Fitting a nanobody to a bacterial RelE/ParE family toxin

Exposed hydrophobic side chains with charged neighbours pose an awkward problem: a binder has to cover the greasy surface without burying a charge that it cannot pair. This site, on a bacterial type II toxin-antitoxin system toxin of the RelE/ParE family, has that mixed character. Every structure and outcome here is computed, and however plausible, none has been measured.

The target sequence is: MQWRVAETRKVEKQLRRLPKNIQLIYRGLCDDIEQGGPTPFGWDSRPLKGYEDHYRITLAKKYRVIIHVVSPSIIVVKVAHRKDVYR

The starting nanobody is: QVQLVESGGGLVQAGGSLRLSCAASGRTSSIMFTGWFRQAPGKERDIVAAIRRKGGKTYYADSVKGRFTISRDNAKNTVYLQMNSLKPEDTAVYYCNAFGVNYPDGDLSESWGQGTQVTVSS

Co-folded model of the target and the binder:
């Protein structure tokens, strides 16, 4: 309910390069995270293996979002194509 | 699968108005956004406006803010673009797009309409 989403400067740059419809879907994800936390209803959010307090969330078919939960903040640390999200 | 039918395009004098419609059918419950894009000859496709299905939040390009209004009729699964104070630079093919993800239907990011021509004469 009182979650806050924050982005790094790197992520802000990554987002601006995405198609506009993907950017809007991302804004929808952020809104839903702020209402429902790191595993919001209606999104495919999974714990990131090997990392505490990190989740991987699918954006449409092709993109992934990595978040770091530092309650009450949720920090978006990466947005990338699914092929590139883990390096 | 979502199917989109655009209508309402045409020729109008500068200062005039048009209303575009985007009727959706099929798996419309999976739509997160419905949006309008436009493409003038030799230019990239640009977003014009979008509306979120949940809560109805609207988004506008700066070039149309105050002149265009996006709205919806959920009973008809139709999204409208009211275009007022039209200018020659609004001349373009207008496309409707229904996009977004809801678990488990996260694959709707690329539903497009056929396009409708808007021509604004001076």
């Amino acid at each position: 309910m009182q979650w806050r989403v924050a982005e790094t400067r790197k992520v802000e740059k990554q987002l601006r390069r995405l198609p506009k419809n993907i950017q809007l879907i991302y804004r929808g994800l952020c809104d839903d995270i702020e209402q429902g936390g790191p595993t919001p209803f209606g999104w495919d959010s999974r714990p990131l293996k090997g990392y505490e307090d990190h989740y991987r969330i699918t954006l449409a078919k092709k993109y992934r979002v990595i978040i770091h939960v530092v309650s009450p903040s949720i920090i978006v640390v990466k947005v990338a194509h699914r092929k590139d999200v883990y390096r | 699968q979502v199917q989109l039918v655009e209508s309402g395009g045409g020729l109008v004098q500068a200062g005039g108005s048009l209303r575009l419609s985007c009727a959706a059918s099929g798996r419309t419950s999976s739509i997160m956004f419905t949006g309008w894009f436009r493409q003038a000859p030799g230019k990239e496709r640009d977003i014009v406006a979008a509306i979120r299905r949940k809560g109805g939040k609207t988004y506008y390009a700066d070039s149309v803010k105050g002149r265009f209004t996006i709205s919806r009729d959920n009973a008809k699964n139709t999204v409208y673009l009211q275009m007022n104070s039209l200018k020659p630079e609004d001349t373009a093919v207008y496309y409707c797009n229904a996009f977004g993800v809801n678990y488990p239907d996260g694959d709707l990011s690329e539903s497009w309409g056929q396009g409708t021509q808007v021509t604004v004469s001076s």

Numbering runs sequentially along each chain and follows no antibody scheme. The target presents a helical stretch from K20 to D32, with L24 and I25 in the middle, and loops bearing W43, A60 and K61. The binder's F33 and F99 cover L24 and I25, while its R52 pairs with the target's D32. Each design is built on the template, meaning the best sequence so far. Replacements are always in the binder.

We begin with G100K/Y103M/S109N in CDR3. G100 grazes the target's I25, Y103 lies against its G42, W43 and D44, and S109 has no regular partner. With these replacements, the binder is predicted to interact far more weakly than the template. The model cannot place it reliably. A lysine beside I25 might be hard to accommodate, but the three effects cannot be separated.

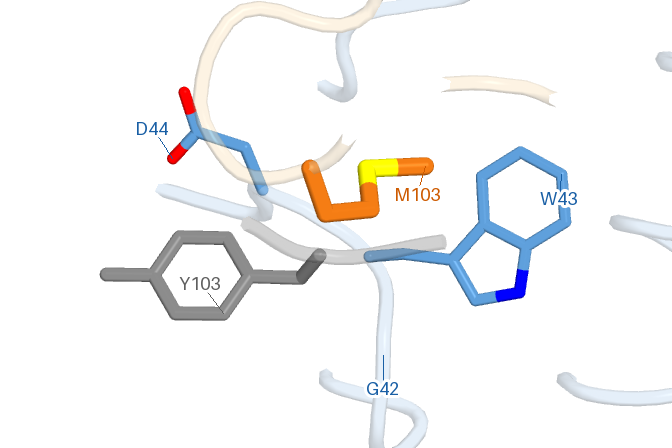
Y103M beside target G42, W43 and D44, with the old side chain gray, the new one orange and target residues blue. Each close-up shows one of several predicted models, with close polar atoms joined by dashes; the discussion ignores those that don't recur across predictions.

In V101L/P104T/D107E, the old V101 rests on the target's I25 and A60, D107 leans on its K61, and P104 makes no lasting contact. Set against the template, this variant's predicted binding is superior. L101 keeps the same partners, E107 forms a salt bridge with K61, and T104 stays free. The binder's K57 and L108 also pick up the target's D31 and N21, respectively. Leucine and glutamate are each one carbon larger, so better reach is a plausible explanation, though neither is tested alone. This becomes the template.

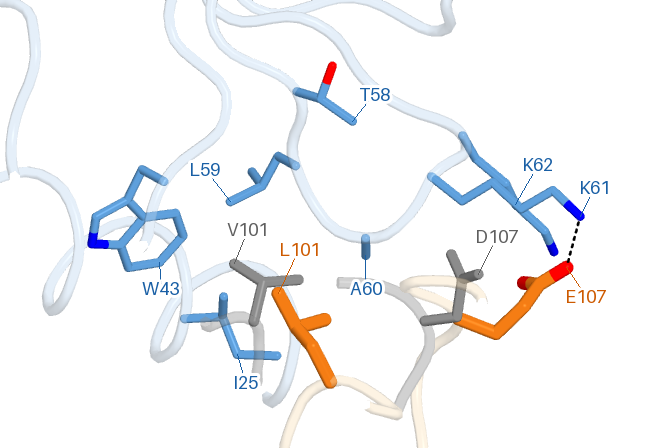
V101L and D107E near target I25, W43, A60 and K61.

Next comes L101V/Y103F/S109I. L101 sits on the target's I25 and A60, while S109 and, in this template, Y103 lack steady contacts. The modelled interaction suffers badly. Valine keeps leucine's partners and the other two remain unengaged, so the contacts leave the loss unexplained.

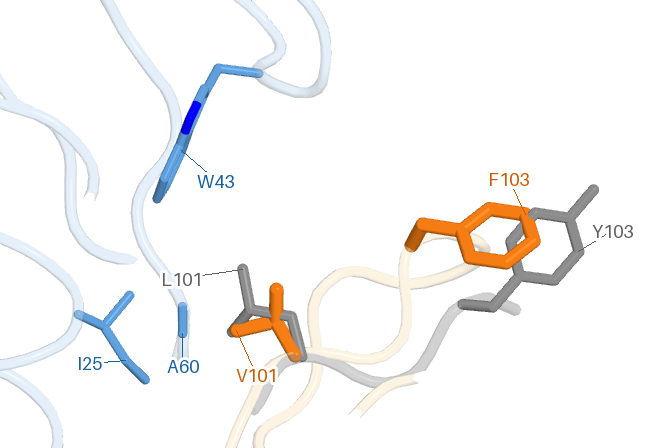
L101V and Y103F with target I25, W43 and A60.

F99Y/L101I alters the ring that covers the target's N21, L24 and I25, along with the leucine on I25 and A60. The pair is expected to lower affinity sharply, and no dependable complex emerges. Burying a hydroxyl could be costly, as could moving the aliphatic branch closer to the backbone.

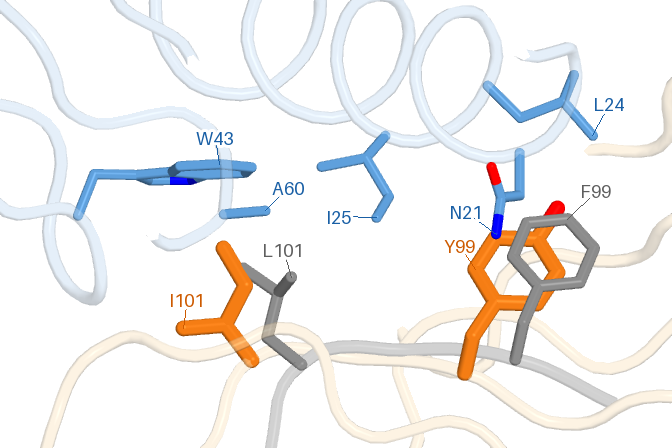
F99Y and L101I among target N21, L24, I25, W43 and A60.

G100L/E107R/L108T replaces the glycine near the target's I25, the glutamate paired with K61, and the leucine against N21 and I22. Carrying these, the binder makes a much weaker predicted interaction than the template, and its position is uncertain. Arginine would face a like charge in K61. Both replacements tried at G100 also add bulk where there may be little room.

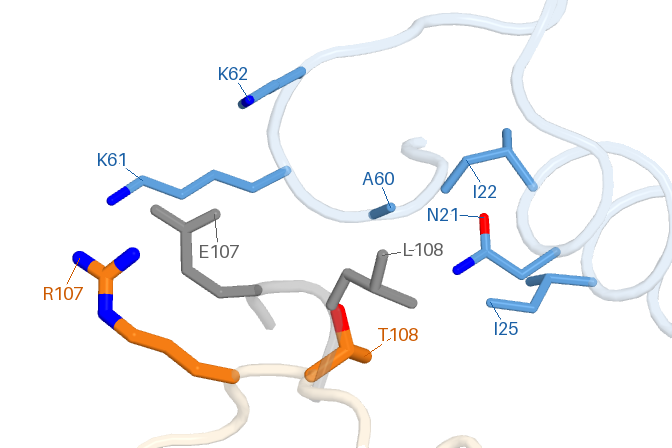
L108T and E107R, laid onto the earlier design's pose, near target N21, I22 and K61.

R52Y/L101I involves CDR2, where R52 lies over the target's G28, hydrogen-bonds to its backbone and pairs with D32. L101 still covers I25 and A60. Compared with the template, computed binding is far inferior. The binder shifts: Y52 packs against L24 and bonds to its backbone, I101 moves to W43, and the binder's F99 leaves L24. The arginine's charge probably helps to hold the binder in register along the helix.

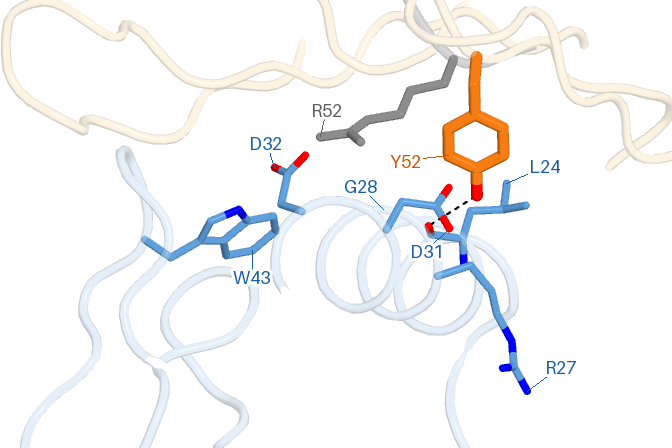
R52Y with target L24, G28, D31 and D32.

R53S/S109W changes a CDR2 residue and a CDR3 residue, neither in regular contact with the target. The predicted interaction benefits. The new side chains also stay off the target, although the binder's A50 now meets L24. An indirect effect on loop conformation is possible, but the contacts do not establish a cause. Both replacements enter the template.

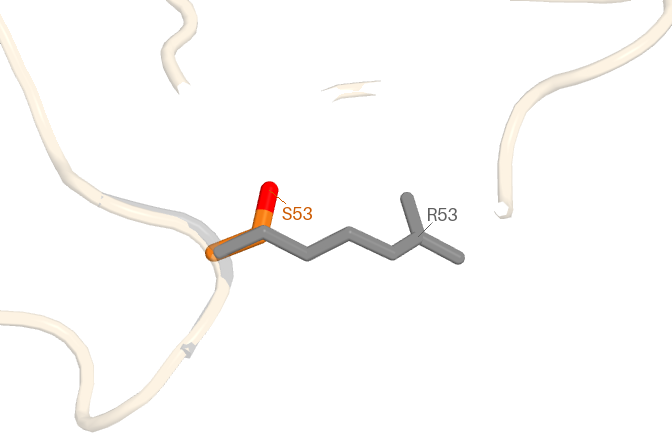
R53S, with no target residue close enough to be drawn.

In K54P/E107L/L108I, the outgoing K54 and E107 form salt bridges with the target's D32 and K61, and L108 touches N21 and I22. These replacements are expected to cut affinity severely. Both salt bridges disappear, although L107 still lies against K61 and I108 extends its contacts to I25 and A60. The added packing apparently cannot offset the lost pairing or proline's constraint on the backbone.

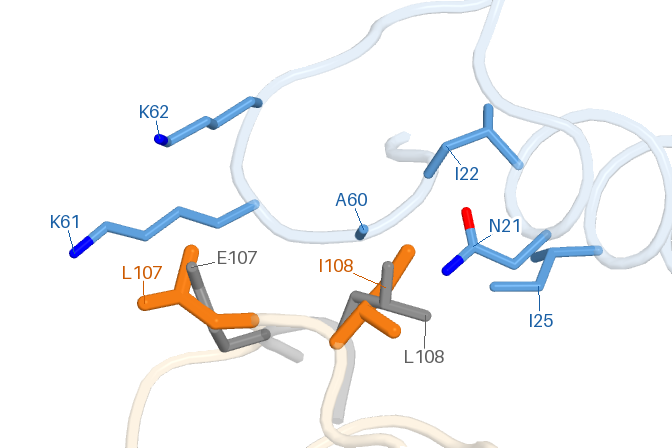
L108I and E107L near target N21, I22, I25, A60 and K61.

R52D/K57S takes the arginine from the target's G28 and D32 and the lysine from its salt bridge with D31. The resulting interaction is computed to be far weaker than the template's. D52 sits near the like charge of D31, which S57 only brushes, and the binder's F37, I47 and A50 lose their contacts with K20 or L24. This acidic end of the helix seems to need basic partners.

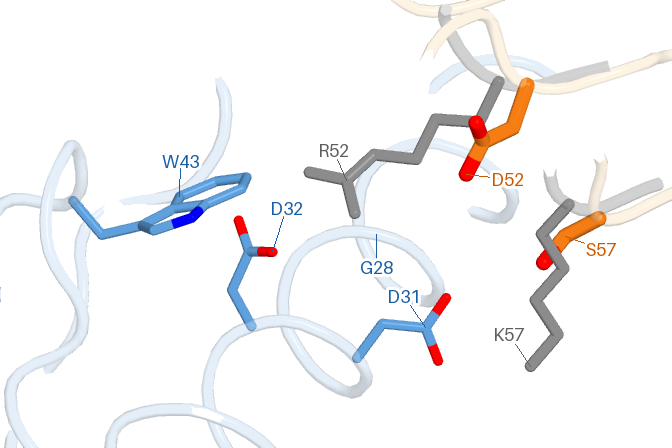
R52D and K57S facing target G28, D31 and D32.

F99Y/E110F changes the ring over the target's N21, L24 and I25 and the glutamate that hydrogen-bonds to N21. Against the template, predicted binding is greatly inferior, with no trustworthy binding geometry. Both designs containing Y99 end this way, which casts suspicion on the hydroxyl, although phenylalanine at 110 also cannot supply the glutamate's hydrogen bond.

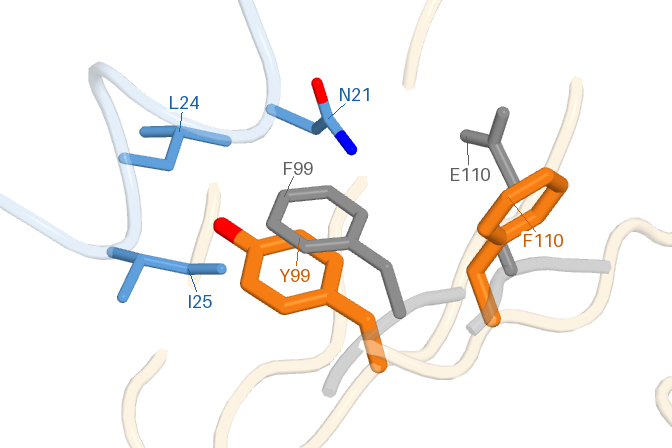
F99Y and E110F beside target N21, L24 and I25.

F33S/L101A shrinks F33 in CDR1, which covers the target's L24 and I25, and L101, which covers I25 and A60. The modelled interaction suffers heavily, and the binder finds no definite placement. Serine and alanine are probably too small to shield this hydrophobic patch from water.

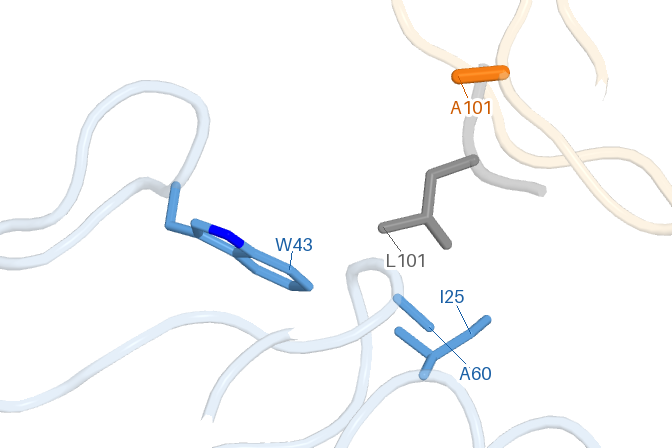
L101A, laid onto the earlier design's pose, near target I25, W43 and A60.

D105G/E107Q neutralizes two acids near the target's K61: D105 skims it and E107 pairs with it. The replacements are expected to leave affinity about intact. Q107 lies against K61 without a salt bridge, G105 brushes D44, T58 and K61, and the binder's T104 settles onto G42, W43 and D44. Either the salt bridge matters little or a more flexible loop compensates for it. The template stays as it is.

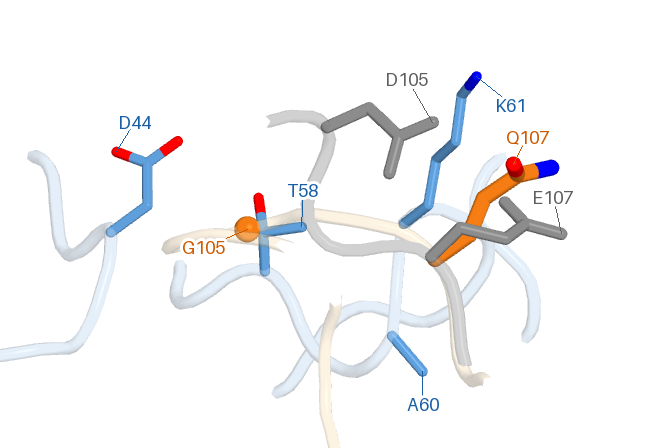
E107Q and D105G near target D44, T58, A60 and K61.

A50F/L108Y puts rings in place of the alanine on the target's L24 and the leucine on N21 and I22. With them, the predicted interaction is weaker than the template's. F50 stays on L24, while Y108 adds I25 and a hydrogen bond to N21, as does the binder's N97 with N21. However, the binder's I47 loses L24, so the larger side chains may displace existing packing.

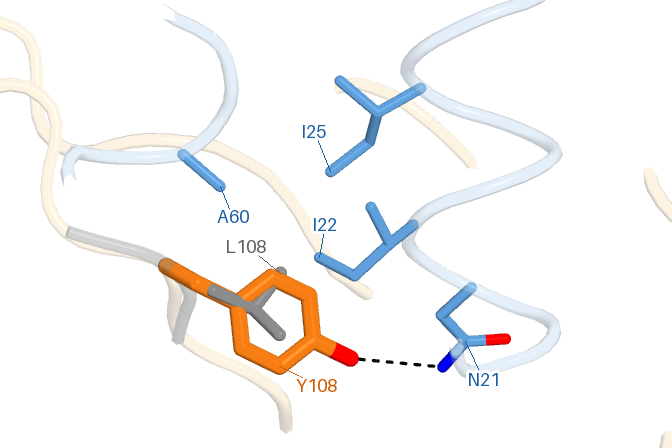
L108Y against target N21, I22, I25 and A60.

F33I/A50G trims the ring on the target's L24 and I25 and the methyl group on L24. Beside the template, this variant's computed binding is far inferior, and its orientation is unresolved. Isoleucine is hydrophobic but lacks the ring's broad face, and with the methyl gone too, L24 is probably poorly covered.

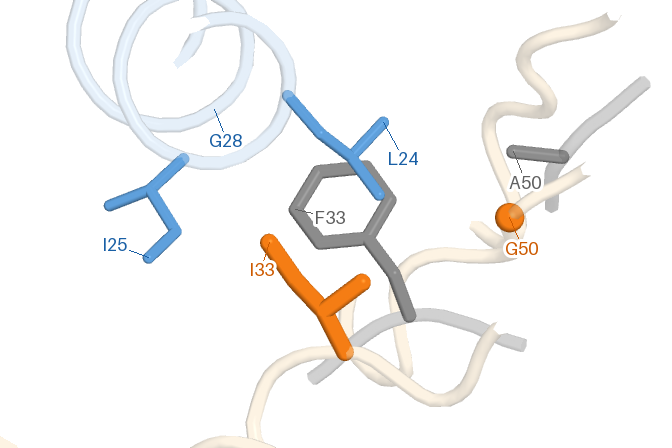
F33I and A50G near target L24, I25 and G28.

L101V/Y103F/W109I revisits an earlier combination, now with S53 present. L101 touches the target's I25 and A60, while Y103 and W109 have no steady partners. The predicted interaction again suffers greatly. F103 reaches G42 and I109 stays free, but V101 keeps only A60, and the binder's F33, A50 and L108 lose I25, L24 and N21, respectively. The shorter valine may loosen the patch, though losing W109 could also contribute.

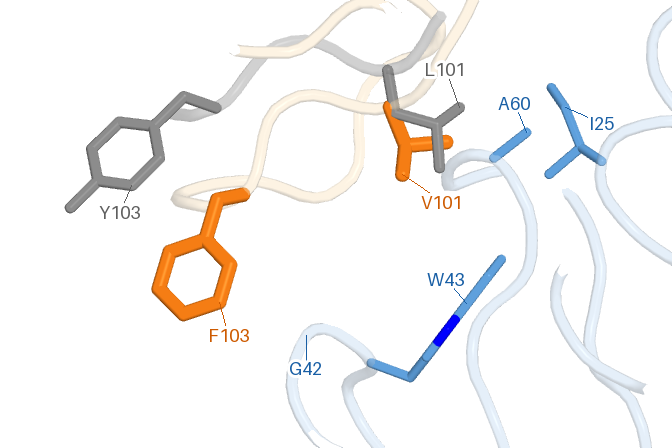
L101V and Y103F with target I25, G42, W43 and A60.

D105E/L108F enlarges the aspartate at the edge of the target's K61 and the leucine on N21 and I22. A steep fall in affinity is expected. E105 finds no partner, and F108 adds I25, while the binder's F37 and A50 lose K20 and L24. As with tyrosine, a ring at 108 may gain local contact at the expense of the overall fit.

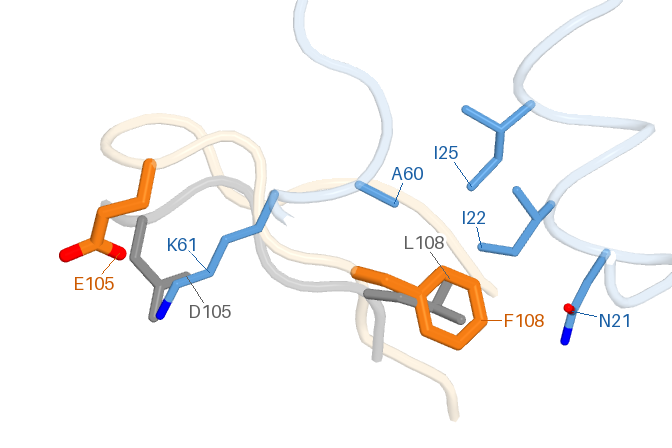
L108F and D105E near target N21, I22, I25 and K61.

K54P/K57R/E107D alters the residues salt-bridged to the target's D32, D31 and K61, respectively. The binder's modelled interaction is much weaker than the template's. R57 preserves its pairing, but P54 makes no contact, D107 merely touches K61, and the binder's L108 leaves I22. Since an earlier design tolerates losing the K61 bridge, the proline, shared with another large loss, is the stronger suspect.

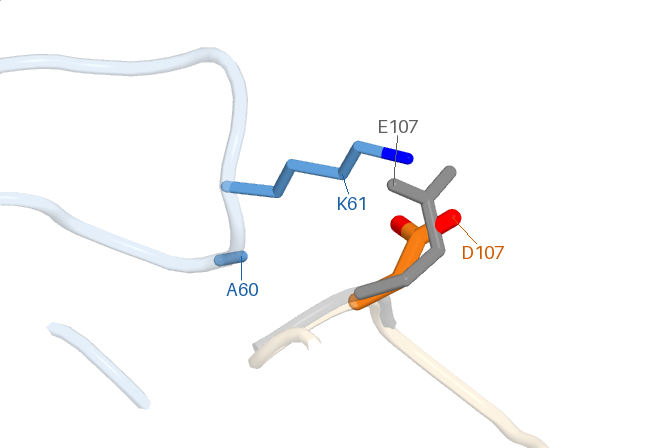
E107D beside target A60 and K61.

F99L/L101V/D105E changes the ring on the target's N21, L24 and I25, the leucine on I25 and A60, and the aspartate skimming K61. Relative to the template, predicted binding is far inferior. L99 keeps the ring's partners and E105 still skims K61, but V101 only grazes I25, and the binder's F37 and L108 lose K20 and I22. Two smaller side chains probably leave the central patch underfilled.

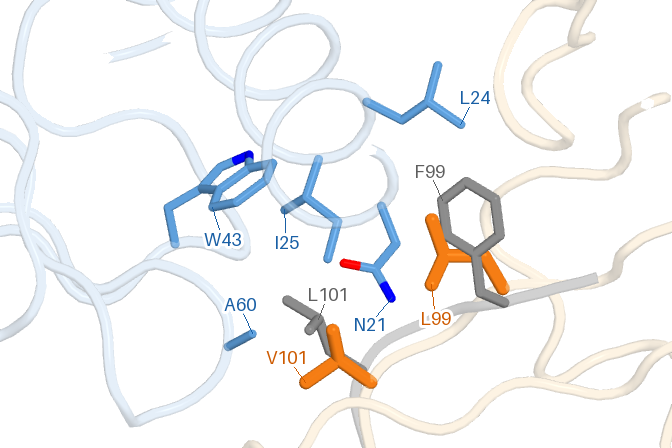
F99L and L101V among target N21, L24, I25, W43 and A60.

The best design overall carries R53S/V101L/P104T/D107E/S109W. It is predicted to bind far better than the starting nanobody, with a confidently modelled interface.

Its sequence is: QVQLVESGGGLVQAGGSLRLSCAASGRTSSIMFTGWFRQAPGKERDIVAAIRSKGGKTYYADSVKGRFTISRDNAKNTVYLQMNSLKPEDTAVYYCNAFGLNYTDGELWESWGQGTQVTVSS

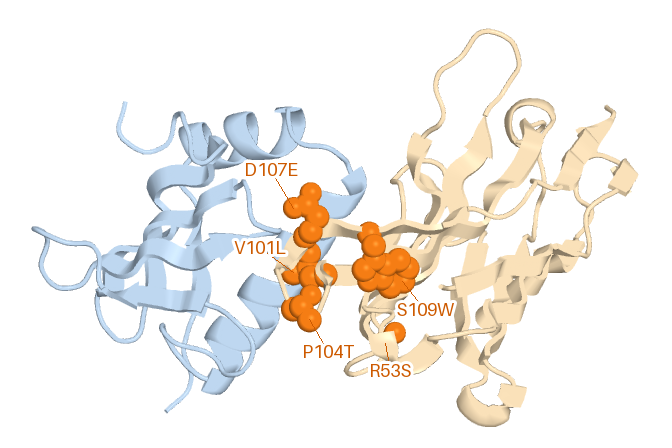
The final complex, with the target pale blue, the binder pale orange and side chains that differ from the start as orange spheres.

Because replacements always come in groups, the lessons for single positions remain inferences. The predictions favor close hydrophobic cover for the target's L24 and I25, supplied by phenylalanines at binder positions 33 and 99, leucine at 101 and a small alanine at 50. They favor basic residues at 52, 54 and 57 opposite the target's D31 and D32. Around the rim, the binder's L108 and E110 meet N21, its D46 pairs with K20, and its E107 pairs with K61, although glutamine serves there alongside G105. S53 and W109 are favored together for reasons the contacts do not reveal. The changes to avoid, on these predictions, are smaller or more polar side chains over the central patch, beta-branching at 101, bulk at 100, rings at 108, proline at 54, and like charges facing D31 or K61.